# Nanobody variants against UPF0201 protein HYG87_01205

Target, UPF0201 protein HYG87_01205 from Methanobacterium: MQCSLKVYTRVNPTEDPEKVKKAITNIFKPGEMEIGSSNITLHAGIDSLLKLKEDLEQRKIRSCARSVMKVQGNKISFMLSKQAALVDVVNLLESDSPLGELEVEITTSDVEGLLNWLAPDIEDDY

Starting nanobody, numbered sequentially along the chain: QVQLQESGGGTVQPGGSLKLSCSAAPEGNASIYSMGWFRQAPGQEREFVAGILWSDGDAYYADSVKGRFTISRDNAMNAVYLQMNSVKAEDTAVYYCAAALTIRTRGGERRRYYWGQGTQVTVSS

Predicted complex (target, then binder):
């Protein structure tokens, strides 16, 4: 299964850029990072999603995660709390965040296959 | 394996205060990376409230609780506390203690997450 992962987040003037990097790398295995003056973007492939997949399974939030992930064409989109990521916690957000969270976009030709791999809808998640 | 024990839940009036406590007992190949709190209101998803890094005590908060809630820790007791001030009706939820542990194995280090059983906080108007 192939995919293109993009993780984007703002670096606000009051934030430490190294901490913002850590928020990304706590959740996603390292890939190619573009570090700008006001934002950070990670570009990576399927291997960078392995930690996220494991975290969703351990926390038994795969059904909940699936409901929050938005599908549009060949793209899967969702947001993660930047503050939670700093303590190595996956916290998916349903609504907009005015303060800039981790914006995740996965591009794949097999959206259902990737969703079933990343966040299977399992009734006994509780 | 680790057990997490929450306490301190109850009923509080809007604008009031409440303090939650949680302790952990990690086994020998595990160390605490972070501890924190999540909450879940009826019909809603479980959401992050606050977390604290064990290495330096840095605290992080959801936007909805910043300035009202304070997380703190006691390293000797392996405990974390959530001081809830200026509570609102929307703070009504089951609050879950959570811990991220680093587990050392032959193949390296892994991060594992553990949950408490939850404690009810009700803000009654």
């Amino acid at each position: 299964m192939q995919c293109s992962l993009k993780v984007y987040t703002r670096v606000n003037p009051t934030e430490d850029p190294e901490k913002v990097k850590k928020a990304i790398t706590n959740i996603f295995k390292p890939g190619e990072m573009e570090i700008g003056s006001s934002n950070i973007t990670l570009h990576a492939g399927i291997d960078s999603l392995l930690k996220l997949k494991e975290d969703l399974e351990q926390r038994k939030i795969r059904s909940c995660a699936r409901s929050v992930m938005k599908v549009q064409g060949n793209k899967i989109s969702f947001m993660l709390s930047k503050q939670a990521a700093l303590v190595d916690v996956v916290n998916l957000l349903e609504s907009d965040s005015p303060l800039g969270e981790l914006e995740v976009e996965i591009t794949t030709s097999d959206v259902e296959g990737l969703l079933n791999w990343l966040a299977p809808d399992i009734e006994d998640d509780y | 394996q680790v057990q997490l024990q929450e306490s301190g839940g109850g009923t509080v009036q809007p604008g009031g205060s409440l303090k939650l406590s949680c302790s952990a007992a990690p086994e020998g190949n595990a160390s605490i990376y972070s501890m924190g709190w999540f909450r879940q209101a009826p019909g809603q998803e479980r959401e992050f409230v606050a977390g604290i890094l064990w290495s330096d005590g840095d605290a992080y908060y959801a936007d909805s609780v910043k300035g009202r809630f304070t997380i703190s820790r006691d390293n000797a007791m392996n405990a974390v506390y959530l001081q809830m001030n200026s509570v609102k009706a929307e703070d009504t939820a089951v609050y879950y203690c959570a811990a991220a542990l680093t587990i050392r194995t032959r193949g390296g280090e892994r991060r594992r997450y553990y949950w408490g059983q939850g404690t009810q906080v009700t803000v009654s108007s």

All structures and outcomes here were computed, and no binding was measured.

1. The first variant combined A100V and R112K in CDR3. Ala100 had no steady contact, while Arg112 paired with target Glu54 and lay against Gln58. Predicted affinity increased greatly, and this became the working design. Val100 grazed target Val87, Asp88 and Val89, Lys112 only brushed Gln58, and binder Tyr113 gained a hydrogen bond to the target's Val90 backbone. Better filling at position 100 may have helped; the Glu54 salt bridge appeared dispensable.

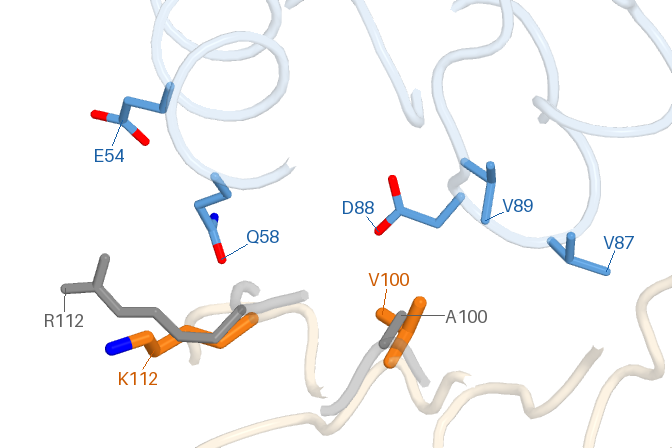
R112K and A100V near target Glu54, Gln58 and Val87 to Val89, with old side chains gray, new ones orange and target residues blue. Throughout, dashed lines are the polar contacts of just the one model drawn; some don't hold up in repeat predictions, and the text doesn't count them.

2. R111K and Y113R also fell in CDR3. Arg111 formed a salt bridge with target Asp88; Tyr113 lay against Asp55, Gln58, Arg59 and Val89 and hydrogen-bonded to the target backbone. The variant came out behind in the prediction. Lys111 touched Asp88 without pairing. Arg113 bridged to Asp55 and Asp88 but approached the like-charged Lys51 and left Gln58 and Arg59, suggesting that new charge pairs did not repay the lost contacts.

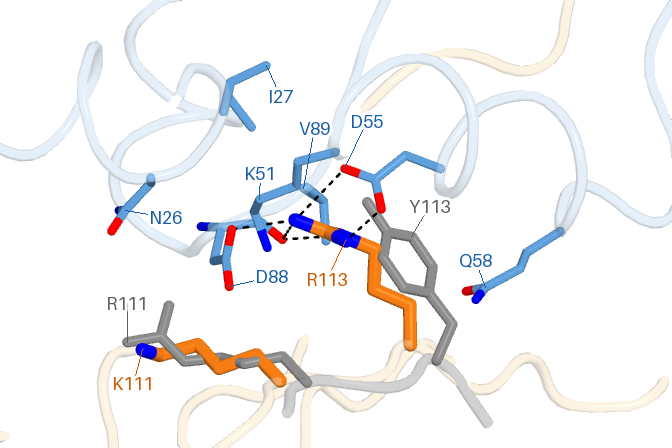
Y113R and R111K with target Lys51, Asp55, Gln58, Asp88 and Val89.

3. Next came Y33F in CDR1, with R106G and Y113F in CDR3. Tyr33 rested on target Asp88, Arg106 had no lasting contact, and Tyr113 spanned Asp55, Gln58, Arg59 and Val89. Predicted affinity increased, and all three mutations were carried forward. Phe33 reached target Val87 as well as Asp88, Gly106 stayed free, and Phe113 kept only Arg59 and Val89. Added nonpolar contact at position 33 is a plausible contributor, though nothing isolated it.

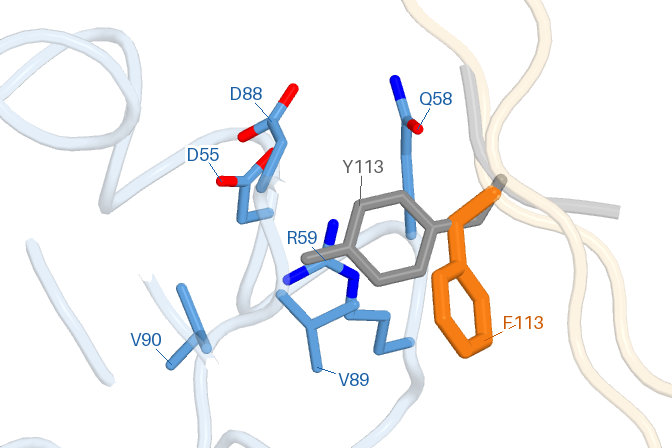
Y113F with target Asp55, Gln58, Arg59 and Asp88 to Val90.

4. V100F and F113T replaced the valine skimming target Val87 to Val89 and the ring lying on Arg59 and Val89. Predicted affinity fell sharply. Phe100 met Asp88 and Val89, but Thr113 merely grazed Gln58. In the framework, Phe48 lost its contact with target Gln83 and its backbone bond to Asn91, and Tyr61 lost its backbone bond to Gln83. Threonine was probably too small to replace the ring.

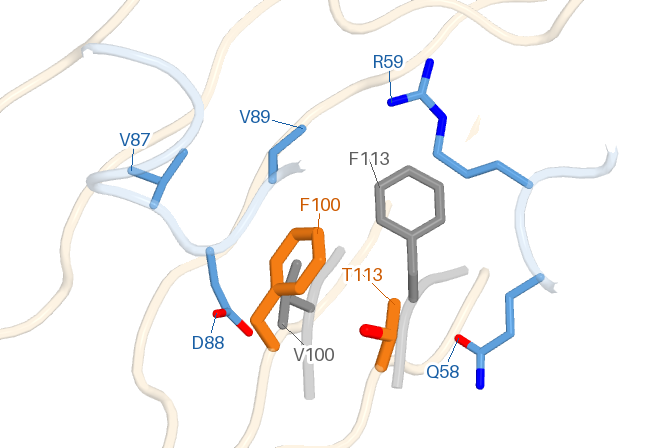
F113T and V100F with target Gln58, Arg59 and Val87 to Val89.

5. F33Y was joined by L53M and Y60R in CDR2. Phe33 touched target Val87 and Asp88, Leu53 touched Val87, and Tyr60 covered Gln83, Leu86 and Val87. This combination finished behind the working design in the prediction. Met53 and Arg60 kept those neighbors, but Tyr33 lost Val87 and binder Tyr61 lost its bond to Gln83. Arg60 also came near target Lys19, where repulsion may have contributed.

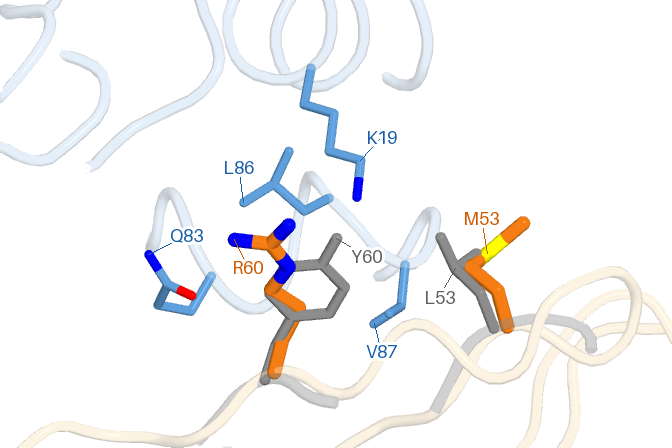
Y60R and L53M with target Lys19, Gln83, Leu86 and Val87.

6. G51H and L53F in CDR2, with V100Y, enlarged three residues around target Val87, which Leu53 contacted firmly and Gly51 and Val100 lightly. Predicted affinity decreased steeply. The nanobody could not be placed reliably, so its new contacts are unknown. Three added rings may have overcrowded the space around the target valine.

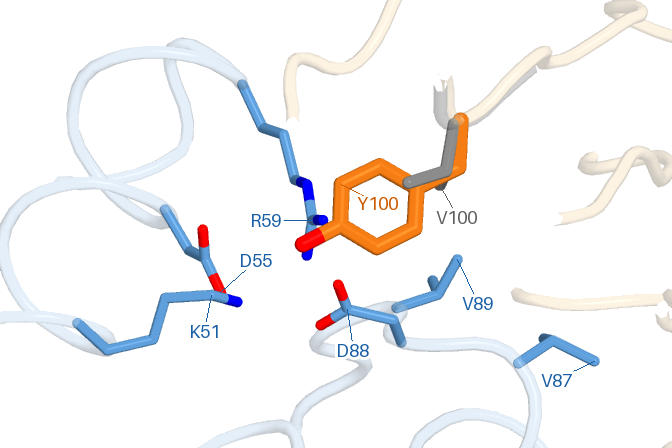
V100Y overlaid on the working design's pose, with target Lys51, Asp55, Arg59 and Val87 to Val89.

7. S34R in CDR1 was paired with Y60H. Ser34 touched target Val87 and hydrogen-bonded to its backbone, while Tyr60 lay across Gln83, Leu86 and Val87. The pair came out far behind in the prediction, with no dependable binding arrangement. Arginine may be too long for serine's close backbone contact, although the histidine could share responsibility.

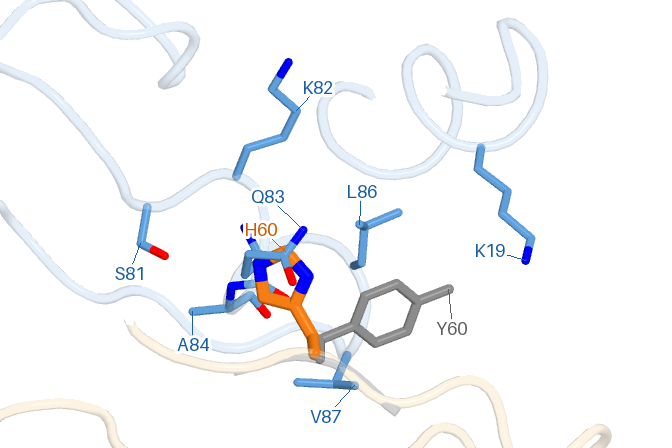
Y60H overlaid on the working design's pose, with target Lys19, Gln83, Leu86 and Val87.

8. G51D and Y60F altered the glycine just reaching target Val87 and the tyrosine over Gln83, Leu86 and Val87. A large decrease in predicted affinity followed, and the placement was again uncertain. A carboxylate beside a nonpolar valine could be costly to bury, but its effect could not be separated from removal of the tyrosine hydroxyl.

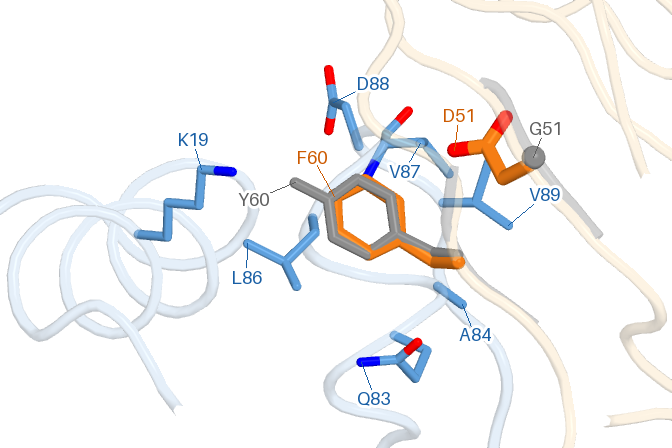
Y60F and G51D overlaid on the working design's pose, with target Lys19, Gln83 and Leu86 to Val89.

9. G51S and V100I each added a little bulk where the binder lightly touched the target, Gly51 at Val87 and Val100 at Val87 to Val89. The prediction put this variant well behind. Ser51 pressed against Val87 and Ile100 against Asp88, while binder Phe48 and Tyr61 lost their backbone bonds to Asn91 and Gln83, respectively. Together with the histidine and aspartate results, this suggested that position 51 has little room for a side chain.

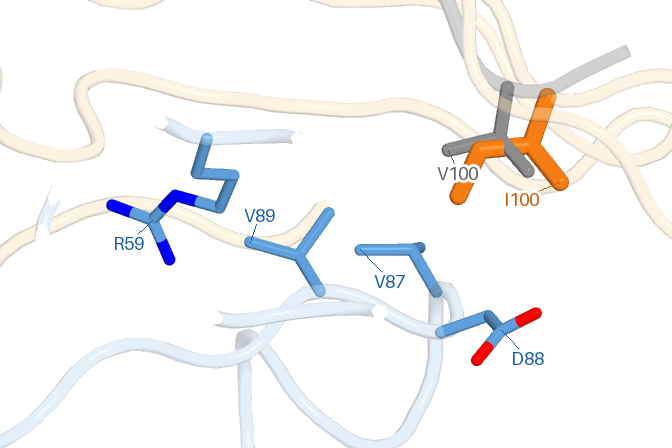
V100I with target Arg59 and Val87 to Val89.

10. I52L, L53I and D58L all lay in CDR2. Ile52 brushed target Val87, Leu53 rested against it, and Asp58 paired with target Lys19. Predicted affinity decreased. Leu52 and Ile53 reproduced the old contacts, whereas Leu58 only grazed the lysine. The lost salt bridge was the most evident explanation, since leucine offers nothing to a positive charge.

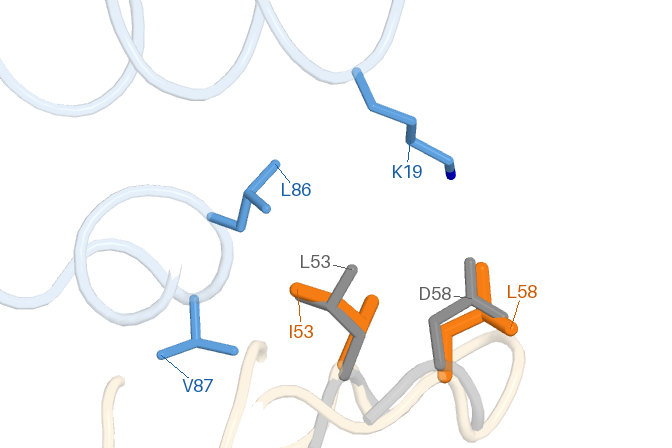
L53I and D58L with target Lys19, Leu86 and Val87.

11. L53M and Y60L changed the leucine on target Val87 and the tyrosine on Gln83, Leu86 and Val87. Here predicted affinity dropped greatly. Both new side chains kept the same partners, yet binder Phe48 and Tyr61 lost their hold on Gln83. Leucine may support this edge less well than a flat tyrosine ring, though the methionine's share was unresolved.

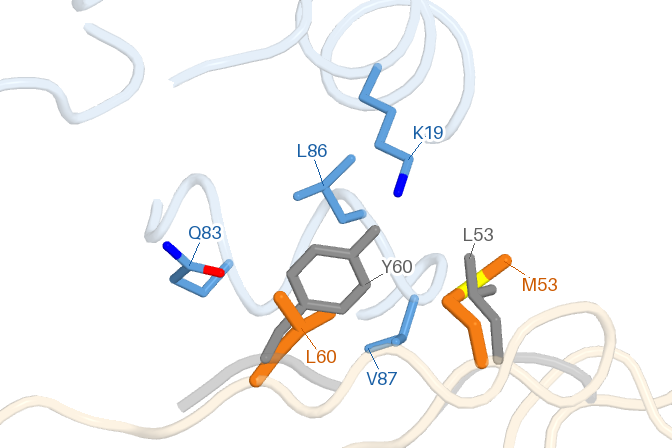
Y60L and L53M with target Lys19, Gln83, Leu86 and Val87.

12. F33S, L53E and Y60H changed three residues touching target Val87; Phe33 also met Asp88, and Tyr60 met Gln83 and Leu86. The variant trailed by a wide margin in the prediction. Ser33 hydrogen-bonded to Asp88, His60 to Gln83, and Glu53 formed salt bridges with target Lys19 and Lys22. However, positions 33 and 53 both left Val87, and binder Phe48 lost Gln83 and Asn91. The polar gains apparently could not replace nonpolar cover.

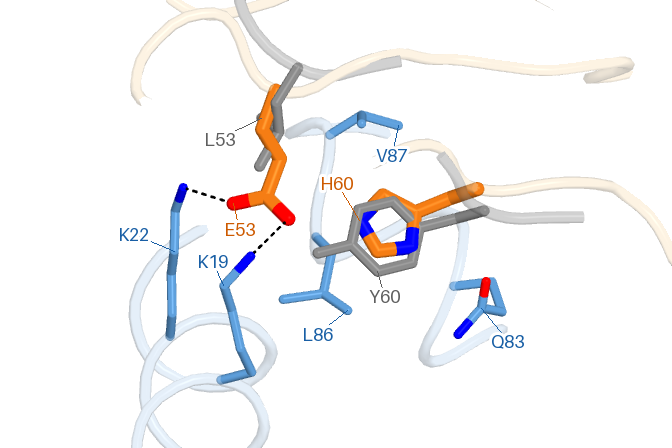
Y60H and L53E with target Lys19, Lys22, Gln83, Leu86 and Val87.

13. I52D, Y60N and V100F were tried together. Ile52 and Val100 made glancing contact around target Val87, and Tyr60 covered Gln83, Leu86 and Val87. Predicted affinity was much lower, and no trustworthy placement emerged. Position 52 often faces into the nanobody's core, so aspartate may have disturbed CDR2, while asparagine offers less surface than tyrosine.

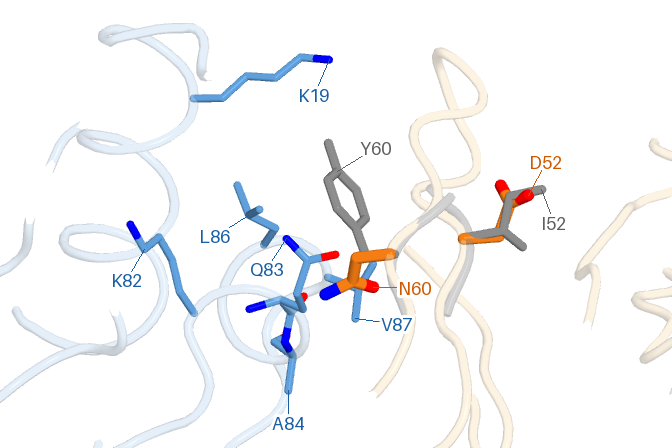
Y60N and I52D overlaid on the working design's pose, with target Lys19, Gln83, Leu86 and Val87.

14. V100F and F113Y replaced the valine near target Val87 to Val89 and the phenylalanine on Arg59 and Val89. The variant came out behind in the prediction. Phe100 touched Asp88, while Tyr113 lay against Gln58 and Arg59 and hydrogen-bonded to Gln58 and the Asp88 backbone. The decrease was smaller than in variant 4, which differed only in having Thr113, supporting a ring at that position. Phenylalanine at 100 may have been a poor partner for the acidic Asp88.

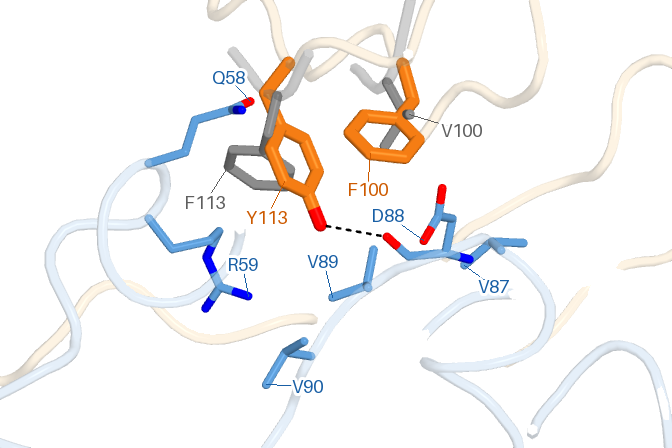
F113Y and V100F with target Gln58, Arg59 and Val87 to Val90.

15. V100R and F113Y changed the same two residues, Val100 skimming target Val87 to Val89 and Phe113 against Arg59 and Val89. Predicted affinity increased, making this the working design. Arg100 formed salt bridges with target Asp55 and Asp88 and hydrogen-bonded to the Asp88 backbone, despite the nearby Lys51. Tyr113 engaged Gln58 and Arg59, while binder Leu53 lost its hold on Val87. Only position 100 differed from variant 14, so the advantage over that variant belonged to arginine, probably through charge complementarity.

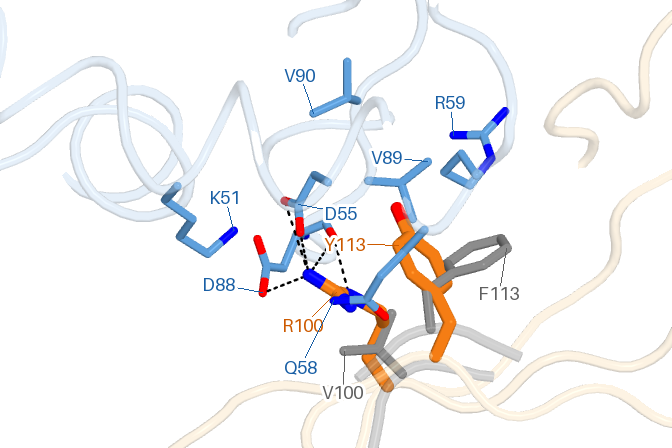
F113Y and V100R with target Lys51, Asp55, Gln58, Arg59 and Asp88.

16. D56N in CDR2 and R111M in CDR3 neutralized Asp56, which paired with target Lys19, and Arg111, which paired with Asp88. Predicted affinity decreased. Asn56 had no stable partner, and Met111 touched target Lys51 and made a backbone bond to Gln58. Binder Asp63 and Lys66 also lost target Ser97 and Leu99, respectively. The missing salt bridges likely mattered, although their separate costs were unknown.

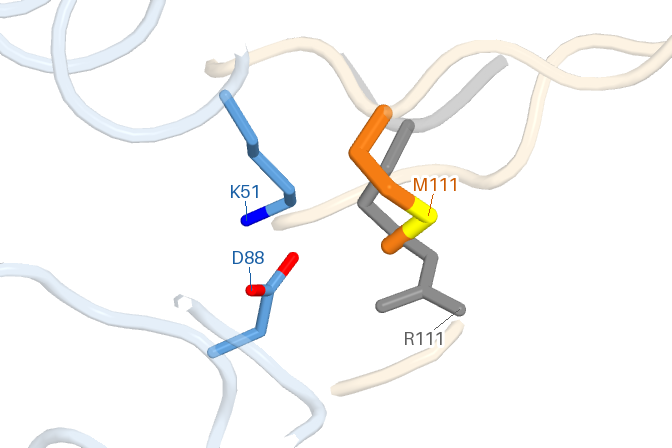
R111M with target Lys51 and Asp88.

Variant 15 was the best overall, far ahead of the start in predicted affinity and with a confidently modelled interface. It carried Y33F, A100R, R106G and R112K, with tyrosine restored at 113.

Final nanobody: QVQLQESGGGTVQPGGSLKLSCSAAPEGNASIFSMGWFRQAPGQEREFVAGILWSDGDAYYADSVKGRFTISRDNAMNAVYLQMNSVKAEDTAVYYCAARLTIRTGGGERRKYYWGQGTQVTVSS

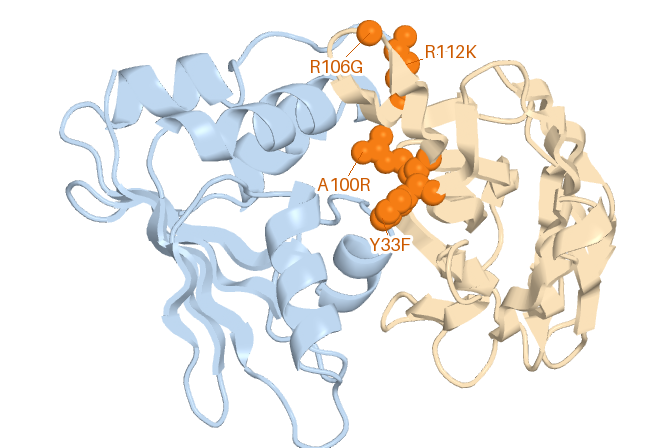
The final complex, with the target pale blue, the binder pale orange and side chains differing from the start as orange spheres.

The predictions favor a binder that fits closely around target Val87, using aromatic residues at 33, 48 and 60 and a small hydrogen-bonding serine at 34. They favor keeping Tyr60 and Gly51: every variant altering either fell behind, although neither was changed alone. Beside this patch, arginines at binder positions 100 and 111 suit target Asp88, with Arg100 also reaching Asp55, and aspartates at 56 and 58 suit target Lys19. Position 113 calls for an aromatic ring against target Arg59, which framework Phe38 and Trp115 also touch. The predictions argue against crowding Val87, trading its nonpolar cover for polar contacts, placing phenylalanine at 100, loosening the Tyr61 backbone bond to target Gln83, or removing the charges that face target Lys19 and Asp88.